Engineer: The target is a DUF433 domain-containing protein from Candidatus Berkelbacteria, or possibly one domain of it.

Target sequence: MVAIVQTKDILGGKPRINGTRLSIDVISGYIACGYGVKEIQRDYPHLSKDEISAALKYLEDNAVRGRKTLESENK

Starting design, a 91-residue minibinder: SDSDAENEANFNILKKDYSPDLLVKIIQKMFADMIAQAKAAGGGDYPDVPADVEAVIIRGLERAIEVFEKNLPDSTSAIDKLKALLEKFKQ

The predicted pose of the binder on its target:
């Protein structure tokens, strides 16, 4: 199963952890606060370390695209 | 410890590519998603922000201010925005 998915009718198609409504936007916000896996698991105790690590990898691979999206939203 | 090093590496992913003001926007977007998800799960019965979600947001803002002041001390506009957000949720 793919760890990170995009489904048109879920969260407006935002990337999310498969089987959840937890978006990569939320994960990136935790990282921007200086948090990591422990803090994410504290607030989302149903997530495994592997699921969170897959979300972090997705964020790393897509950082430039995410930046461009955020910059366009200030227009 | 290992957790601190991992957190620093993850923060550096964003810091490399994102300005301090854009990091604030990421944090704001996270809170908006959390609030929207909580309202959807509760069927819209609560007026504004559920108390447990509000607690998460306050902790996150306090941590973000600490991290920005330590690691991005010249980002005064971004720090001021985070402090203003914190005050809104604490009122």
């Amino acid at each position: 199963m793919v760890a990170i998915v995009q489904t048109k009718d879920i969260l407006g198609g935002k990337p999310r952890i498969n089987g959840t409504r937890l978006s990569i936007d939320v994960i990136s916000g935790y990282i921007a606060c200086g948090y990591g896996v422990k803090e994410i698991q504290r607030d989302y105790p149903h997530l495994s370390k592997d699921e969170i690590s897959a979300a972090l990898k997705y964020l790393e691979d897509n950082a430039v695209r995410g930046r461009k999206t955020l910059e366009s939203e200030n227009k | 410890s290992d957790s601190d090093a991992e957190n620093e590496a993850n923060f550096n992913i964003l810091k490399k590519d994102y300005s301090p003001d854009l990091l604030v926007k990421i944090i704001q977007k996270m809170f908006a998603d959390m609030i929207a998800q909580a309202k959807a799960a509760g069927g819209g019965d609560y007026p504004d922000v559920p108390a447990d979600v509000e607690a998460v947001i306050i902790r996150g803002l306090e941590r973000a201010i600490e991290v920005f002041e330590k690691n991005l001390p010249d980002s005064t506009s971004a720090i001021d925005k985070l402090k203003a957000l914190l005050e809104k949720f604490k009122q």

Where is the site?

Analyst: Mainly on the target's helices around Ala32 and Leu70, and the loop containing Tyr35. Every structure and outcome here is computed, with no binding measurements behind it.

Engineer: The first candidate changes binder helices 2 and 3 with Leu22Trp and Val56Arg. What happens?

Analyst: It is predicted to bind much more weakly. Leu22 packs against target Arg67 and Leu70, whereas tryptophan contacts Leu70 and Glu71. Arg56 turns a marginal contact with target Asp43 into a salt bridge, but the pair is dropped.

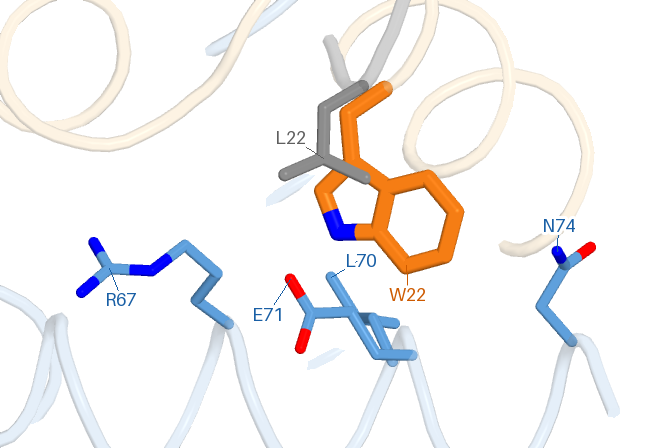
Leu22Trp near target Arg67, Leu70 and Glu71, with the old side chain gray, the new one orange and target residues blue. Only one of the repeated predictions is pictured each time, with dashes for its possible hydrogen bonds; a bond that most other predictions lack is treated as absent in the text.

Engineer: What about Leu22Ile?

Analyst: Weaker binding is predicted. Isoleucine loses target Arg67 and only grazes Leu70. It branches nearer the backbone than leucine, which may limit its reach.

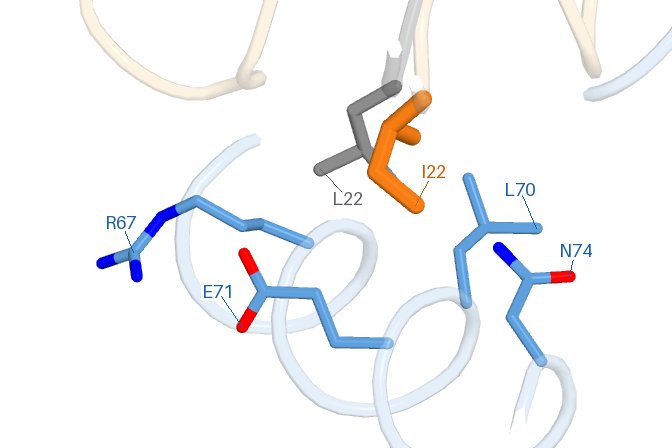
Leu22Ile beside target Arg67 and Leu70.

Engineer: And Leu22Val?

Analyst: This is also predicted to bind more weakly than the start. The shorter valine gives up the same packing, hardly reaching target Leu70.

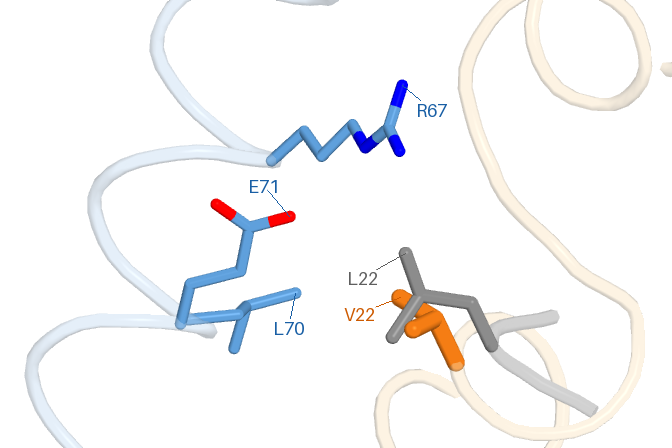
Leu22Val beside target Arg67 and Leu70.

Engineer: How does Leu22Trp fare alone?

Analyst: Predicted binding is much weaker, even without Arg56. The ring trades target Arg67 and Leu70 for Glu71. Leucine's shape apparently matters more than hydrophobic bulk, and it stays.

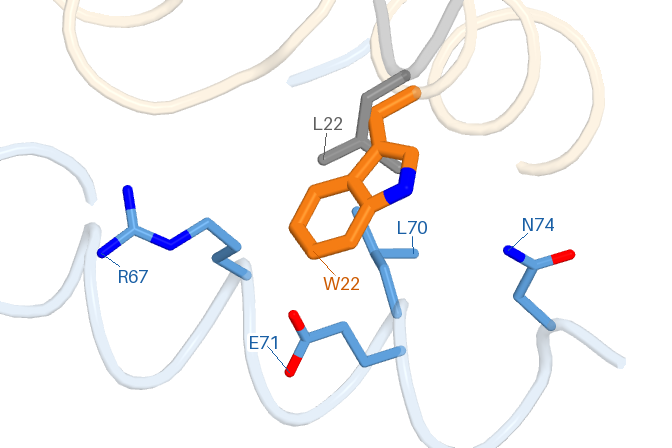
Leu22Trp with target Arg67, Leu70 and Glu71.

Engineer: In helix 3, what do Arg63Tyr and Ala64Gln do together?

Analyst: The candidate is predicted to bind much more weakly. Position 63 shifts from target Tyr35 to Cys33, Gln64 loses alanine's packing on Cys33, and binder Val67 leaves target Gly34. Glutamine may be too large here, though neither replacement is isolated.

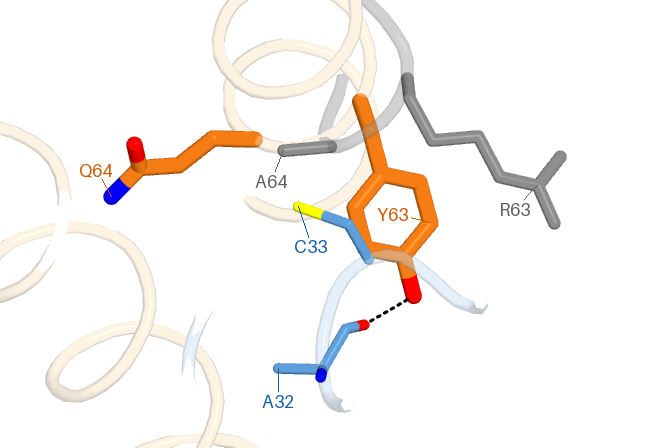
Arg63Tyr and Ala64Gln near target Ala32 and Cys33, with the old binder overlaid on the new pose.

Engineer: Next come Ile13Met in helix 1 and Tyr18Phe in the following loop.

Analyst: Together they are predicted to bind more tightly, giving the best design so far. Methionine keeps isoleucine's packing on target Glu60. Phenylalanine retains target Ala63, Gly66, Arg67 and Leu70, but loses tyrosine's hydrogen bonds to the Ala63 and Arg67 backbone. Those bonds seem dispensable, although the contacts don't explain the gain.

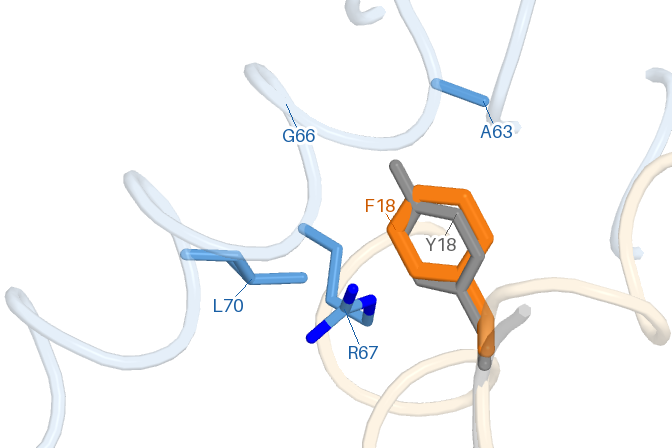
Tyr18Phe among target Ala63, Gly66, Arg67 and Leu70.

Engineer: On that design, what does Ile27Lys do in helix 2?

Analyst: It is predicted to bind much more weakly. Isoleucine packs on target Ala32 and Cys33, while the lysine variant yields no reliable pose. A charge probably suits this nonpolar patch poorly.

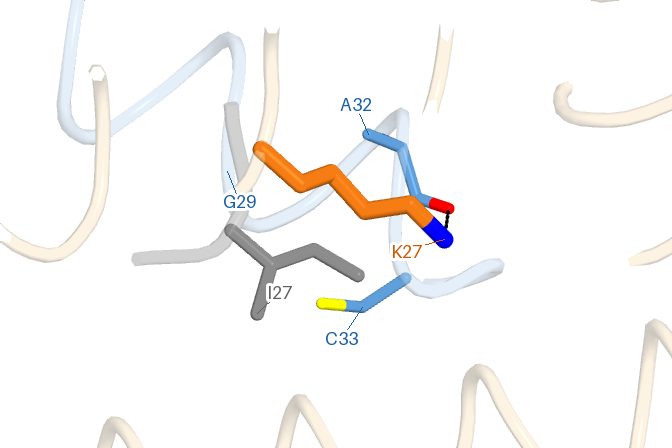
Ile27Lys near target Gly29, Ala32 and Cys33.

Engineer: And Asp17Tyr, in helix 1?

Analyst: Tighter binding is predicted, so this becomes the best design so far. Tyrosine preserves the packing on target Ala63 and the backbone hydrogen bond to Arg67, and adds Val64. Its ring plausibly covers these nonpolar residues better than a short, charged aspartate.

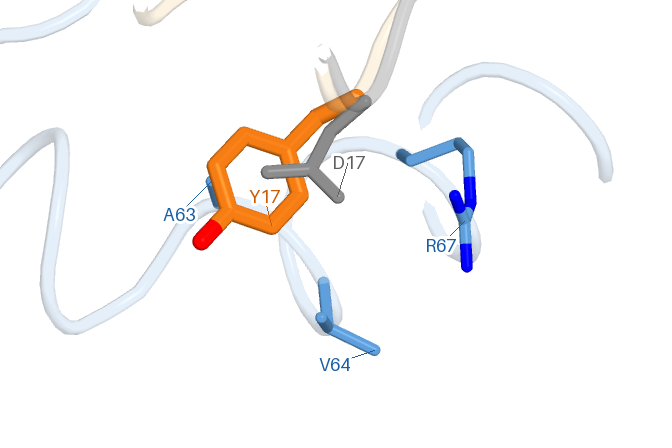
Asp17Tyr with target Ala63, Val64 and Arg67.

Engineer: What follows from adding Met30Phe in helix 2 and Arg63Lys?

Analyst: The candidate is predicted to bind more tightly, and both carry forward. Phe30 keeps methionine's contacts with target Val26, Gly29 and Tyr30 and adds Cys33, which binder Phe31 now touches too. Lys63 retains target Tyr35 and packs on Gly34, replacing arginine's hydrogen bond to that backbone. Fuller packing may help, but the credit can't be divided.

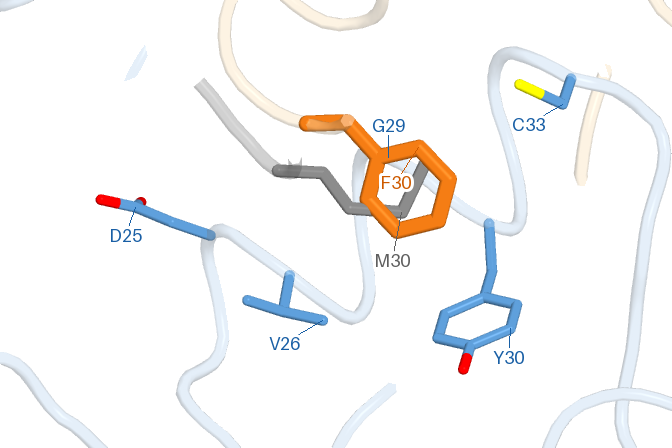
Met30Phe with target Val26, Gly29, Tyr30 and Cys33.

Engineer: How about Met13Lys with Phe30Trp?

Analyst: Against the best design so far, predicted binding is weaker. Lys13 scarcely touches target Glu60 despite their opposite charges. Trp30 adds target Tyr35 to phenylalanine's contacts, but binder Ala64 loses its backbone hydrogen bond with target Cys33. Lost methionine packing or crowding by tryptophan could be responsible.

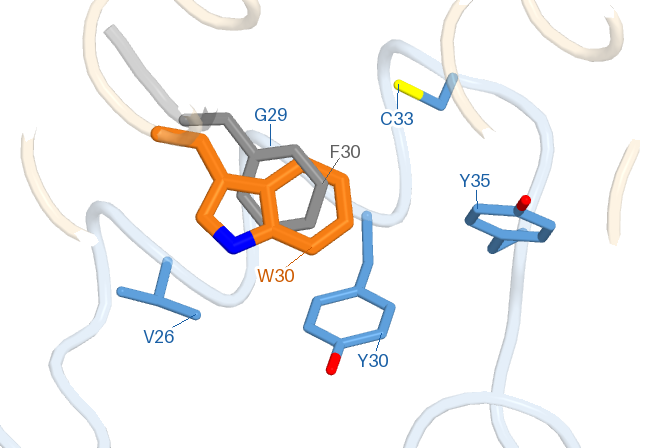
Phe30Trp with target Val26, Gly29, Tyr30, Cys33 and Tyr35.

Engineer: And Phe18Tyr with Ile27Phe?

Analyst: That pair is predicted to bind much more weakly. Tyr18 regains its two hydrogen bonds, and Phe27 still contacts target Ala32 and Cys33. However, binder Ile26 loses target Ala32 and binder Phe30 loses Cys33, suggesting that the ring at 27 disturbs its neighbours.

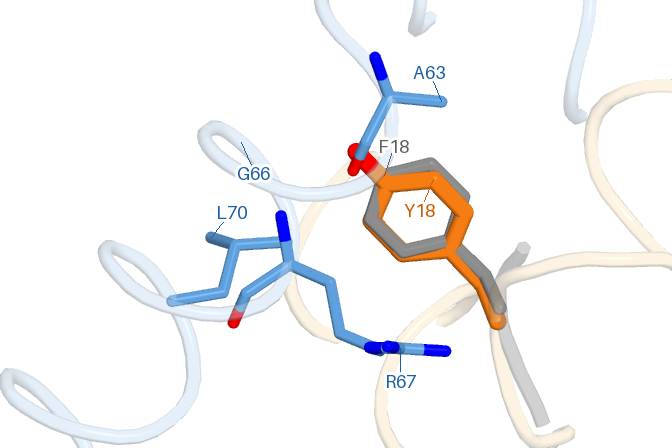
Phe18Tyr with target Ala63, Gly66, Arg67 and Leu70.

Engineer: What of Leu14His in helix 1, with Lys63Arg?

Analyst: The prediction is weaker binding, despite added hydrogen bonds. Histidine keeps leucine's contacts with target Ile31, Ala32 and Leu59 and bonds to Ser28, while Arg63 bonds to the target's Gly34 backbone again. Burying a polar ring may cost more than it returns, though the arginine could contribute.

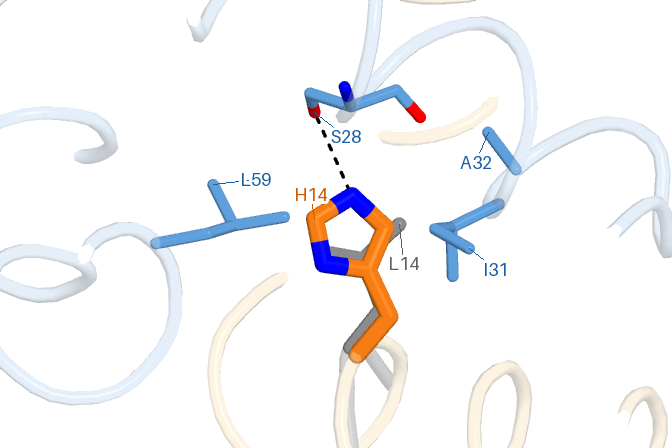
Leu14His among target Ser28, Ile31, Ala32 and Leu59.

Engineer: Suppose Phe18Tyr comes with Lys25Leu, in helix 2.

Analyst: Predicted binding is about the same, so neither is kept. Leu25 adds target Asn74 to lysine's contact with Leu70. Tyr18 bonds to the target's Arg67 backbone, while binder Tyr17 loses its bond to that residue. Tyr18 seems tolerable, which points toward Phe27 in the earlier pairing.

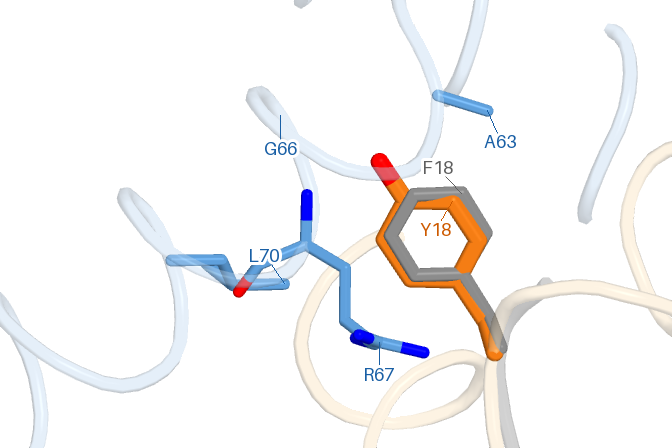
Phe18Tyr beside target Ala63, Gly66, Arg67 and Leu70.

Engineer: What do Ile27Thr and, in helix 3, Val67Ala do?

Analyst: This candidate is predicted to bind much more weakly. Both side chains shrink and their packing fades, at target Ala32 and Cys33 for Thr27 and at Gly34 for Ala67. Such small target residues probably need the binder to fill the space, though either replacement could dominate.

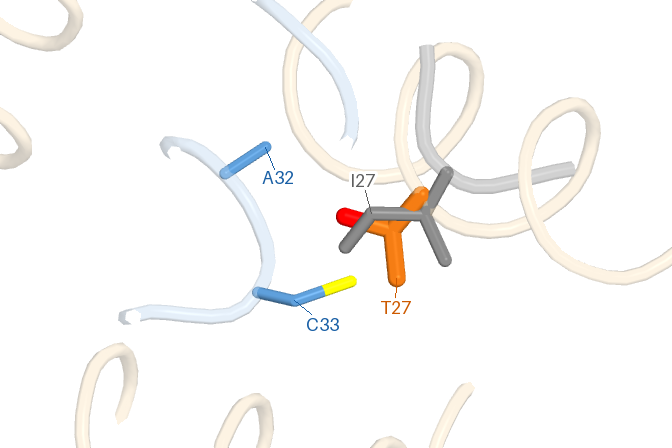
Ile27Thr beside target Ala32 and Cys33.

Engineer: And Lys25Phe?

Analyst: Predicted binding is essentially unchanged. The ring keeps target Leu70 and adds Glu73 and Asn74, but these polar residues near the chain's end may offer it little. Lysine stays.

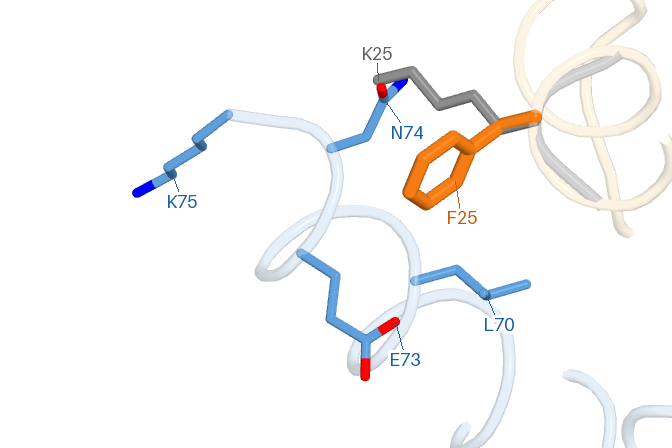
Lys25Phe near target Leu70, Glu73 and Asn74.

Engineer: What about Ser3Asp, early in helix 1?

Analyst: It is predicted to bind about as tightly, and is not kept. Like serine, aspartate only brushes target Lys38, so the opposite charges form no salt bridge.

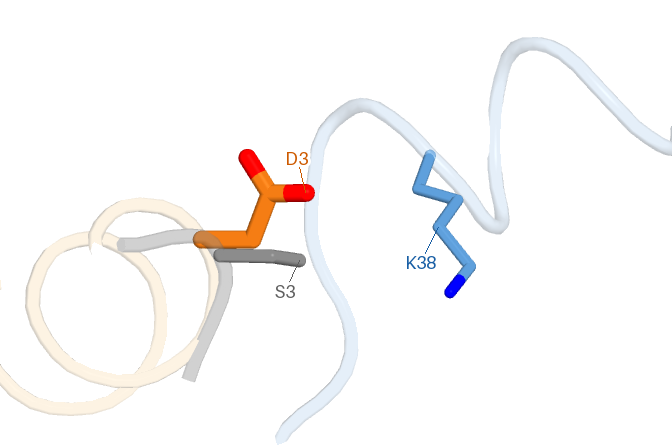
Ser3Asp near target Lys38.

Engineer: Which design is best overall?

Analyst: The one carrying Ile13Met, Asp17Tyr, Tyr18Phe, Met30Phe and Arg63Lys. It is predicted to bind much more tightly than the start, with a confidently modelled interface.

Final sequence: SDSDAENEANFNMLKKYFSPDLLVKIIQKFFADMIAQAKAAGGGDYPDVPADVEAVIIRGLEKAIEVFEKNLPDSTSAIDKLKALLEKFKQ

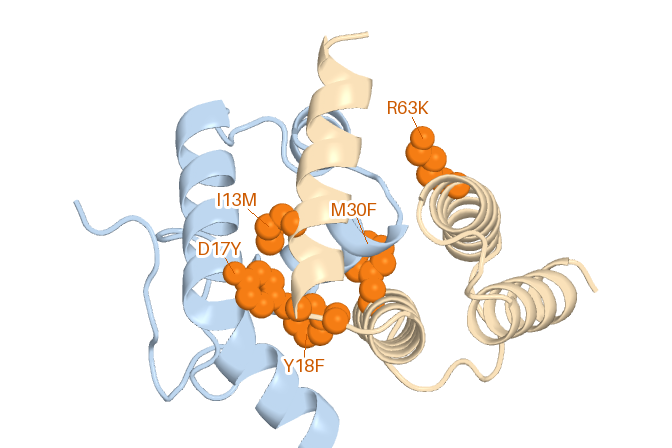
The final complex, with the target pale blue, the binder pale orange and side chains differing from the start as orange spheres.

Engineer: So what does this target want from a binder?

Analyst: The predictions favor well-fitted nonpolar packing on two patches. Around target Ala32 and Cys33, that means binder Leu14, Ile27, Phe30 and a small Ala64, with Lys63 and Val67 against the adjoining loop. Along target Glu60 to Leu70, it means Met13, aromatic rings at 17 and 18, and Leu22. The clearest single-replacement evidence supports Tyr17, Leu22 and Ile27, while binder positions 3 and 25 look tolerant.

The predictions argue against shorter-reaching or bulkier side chains at 22 and a charge at 27. Less certainly, because these come in pairs, they disfavor polar residues at 14, shrinking or enlarging 27, and enlarging Phe30 or Ala64. Extra hydrogen bonds or salt bridges are no assurance of tighter predicted binding here.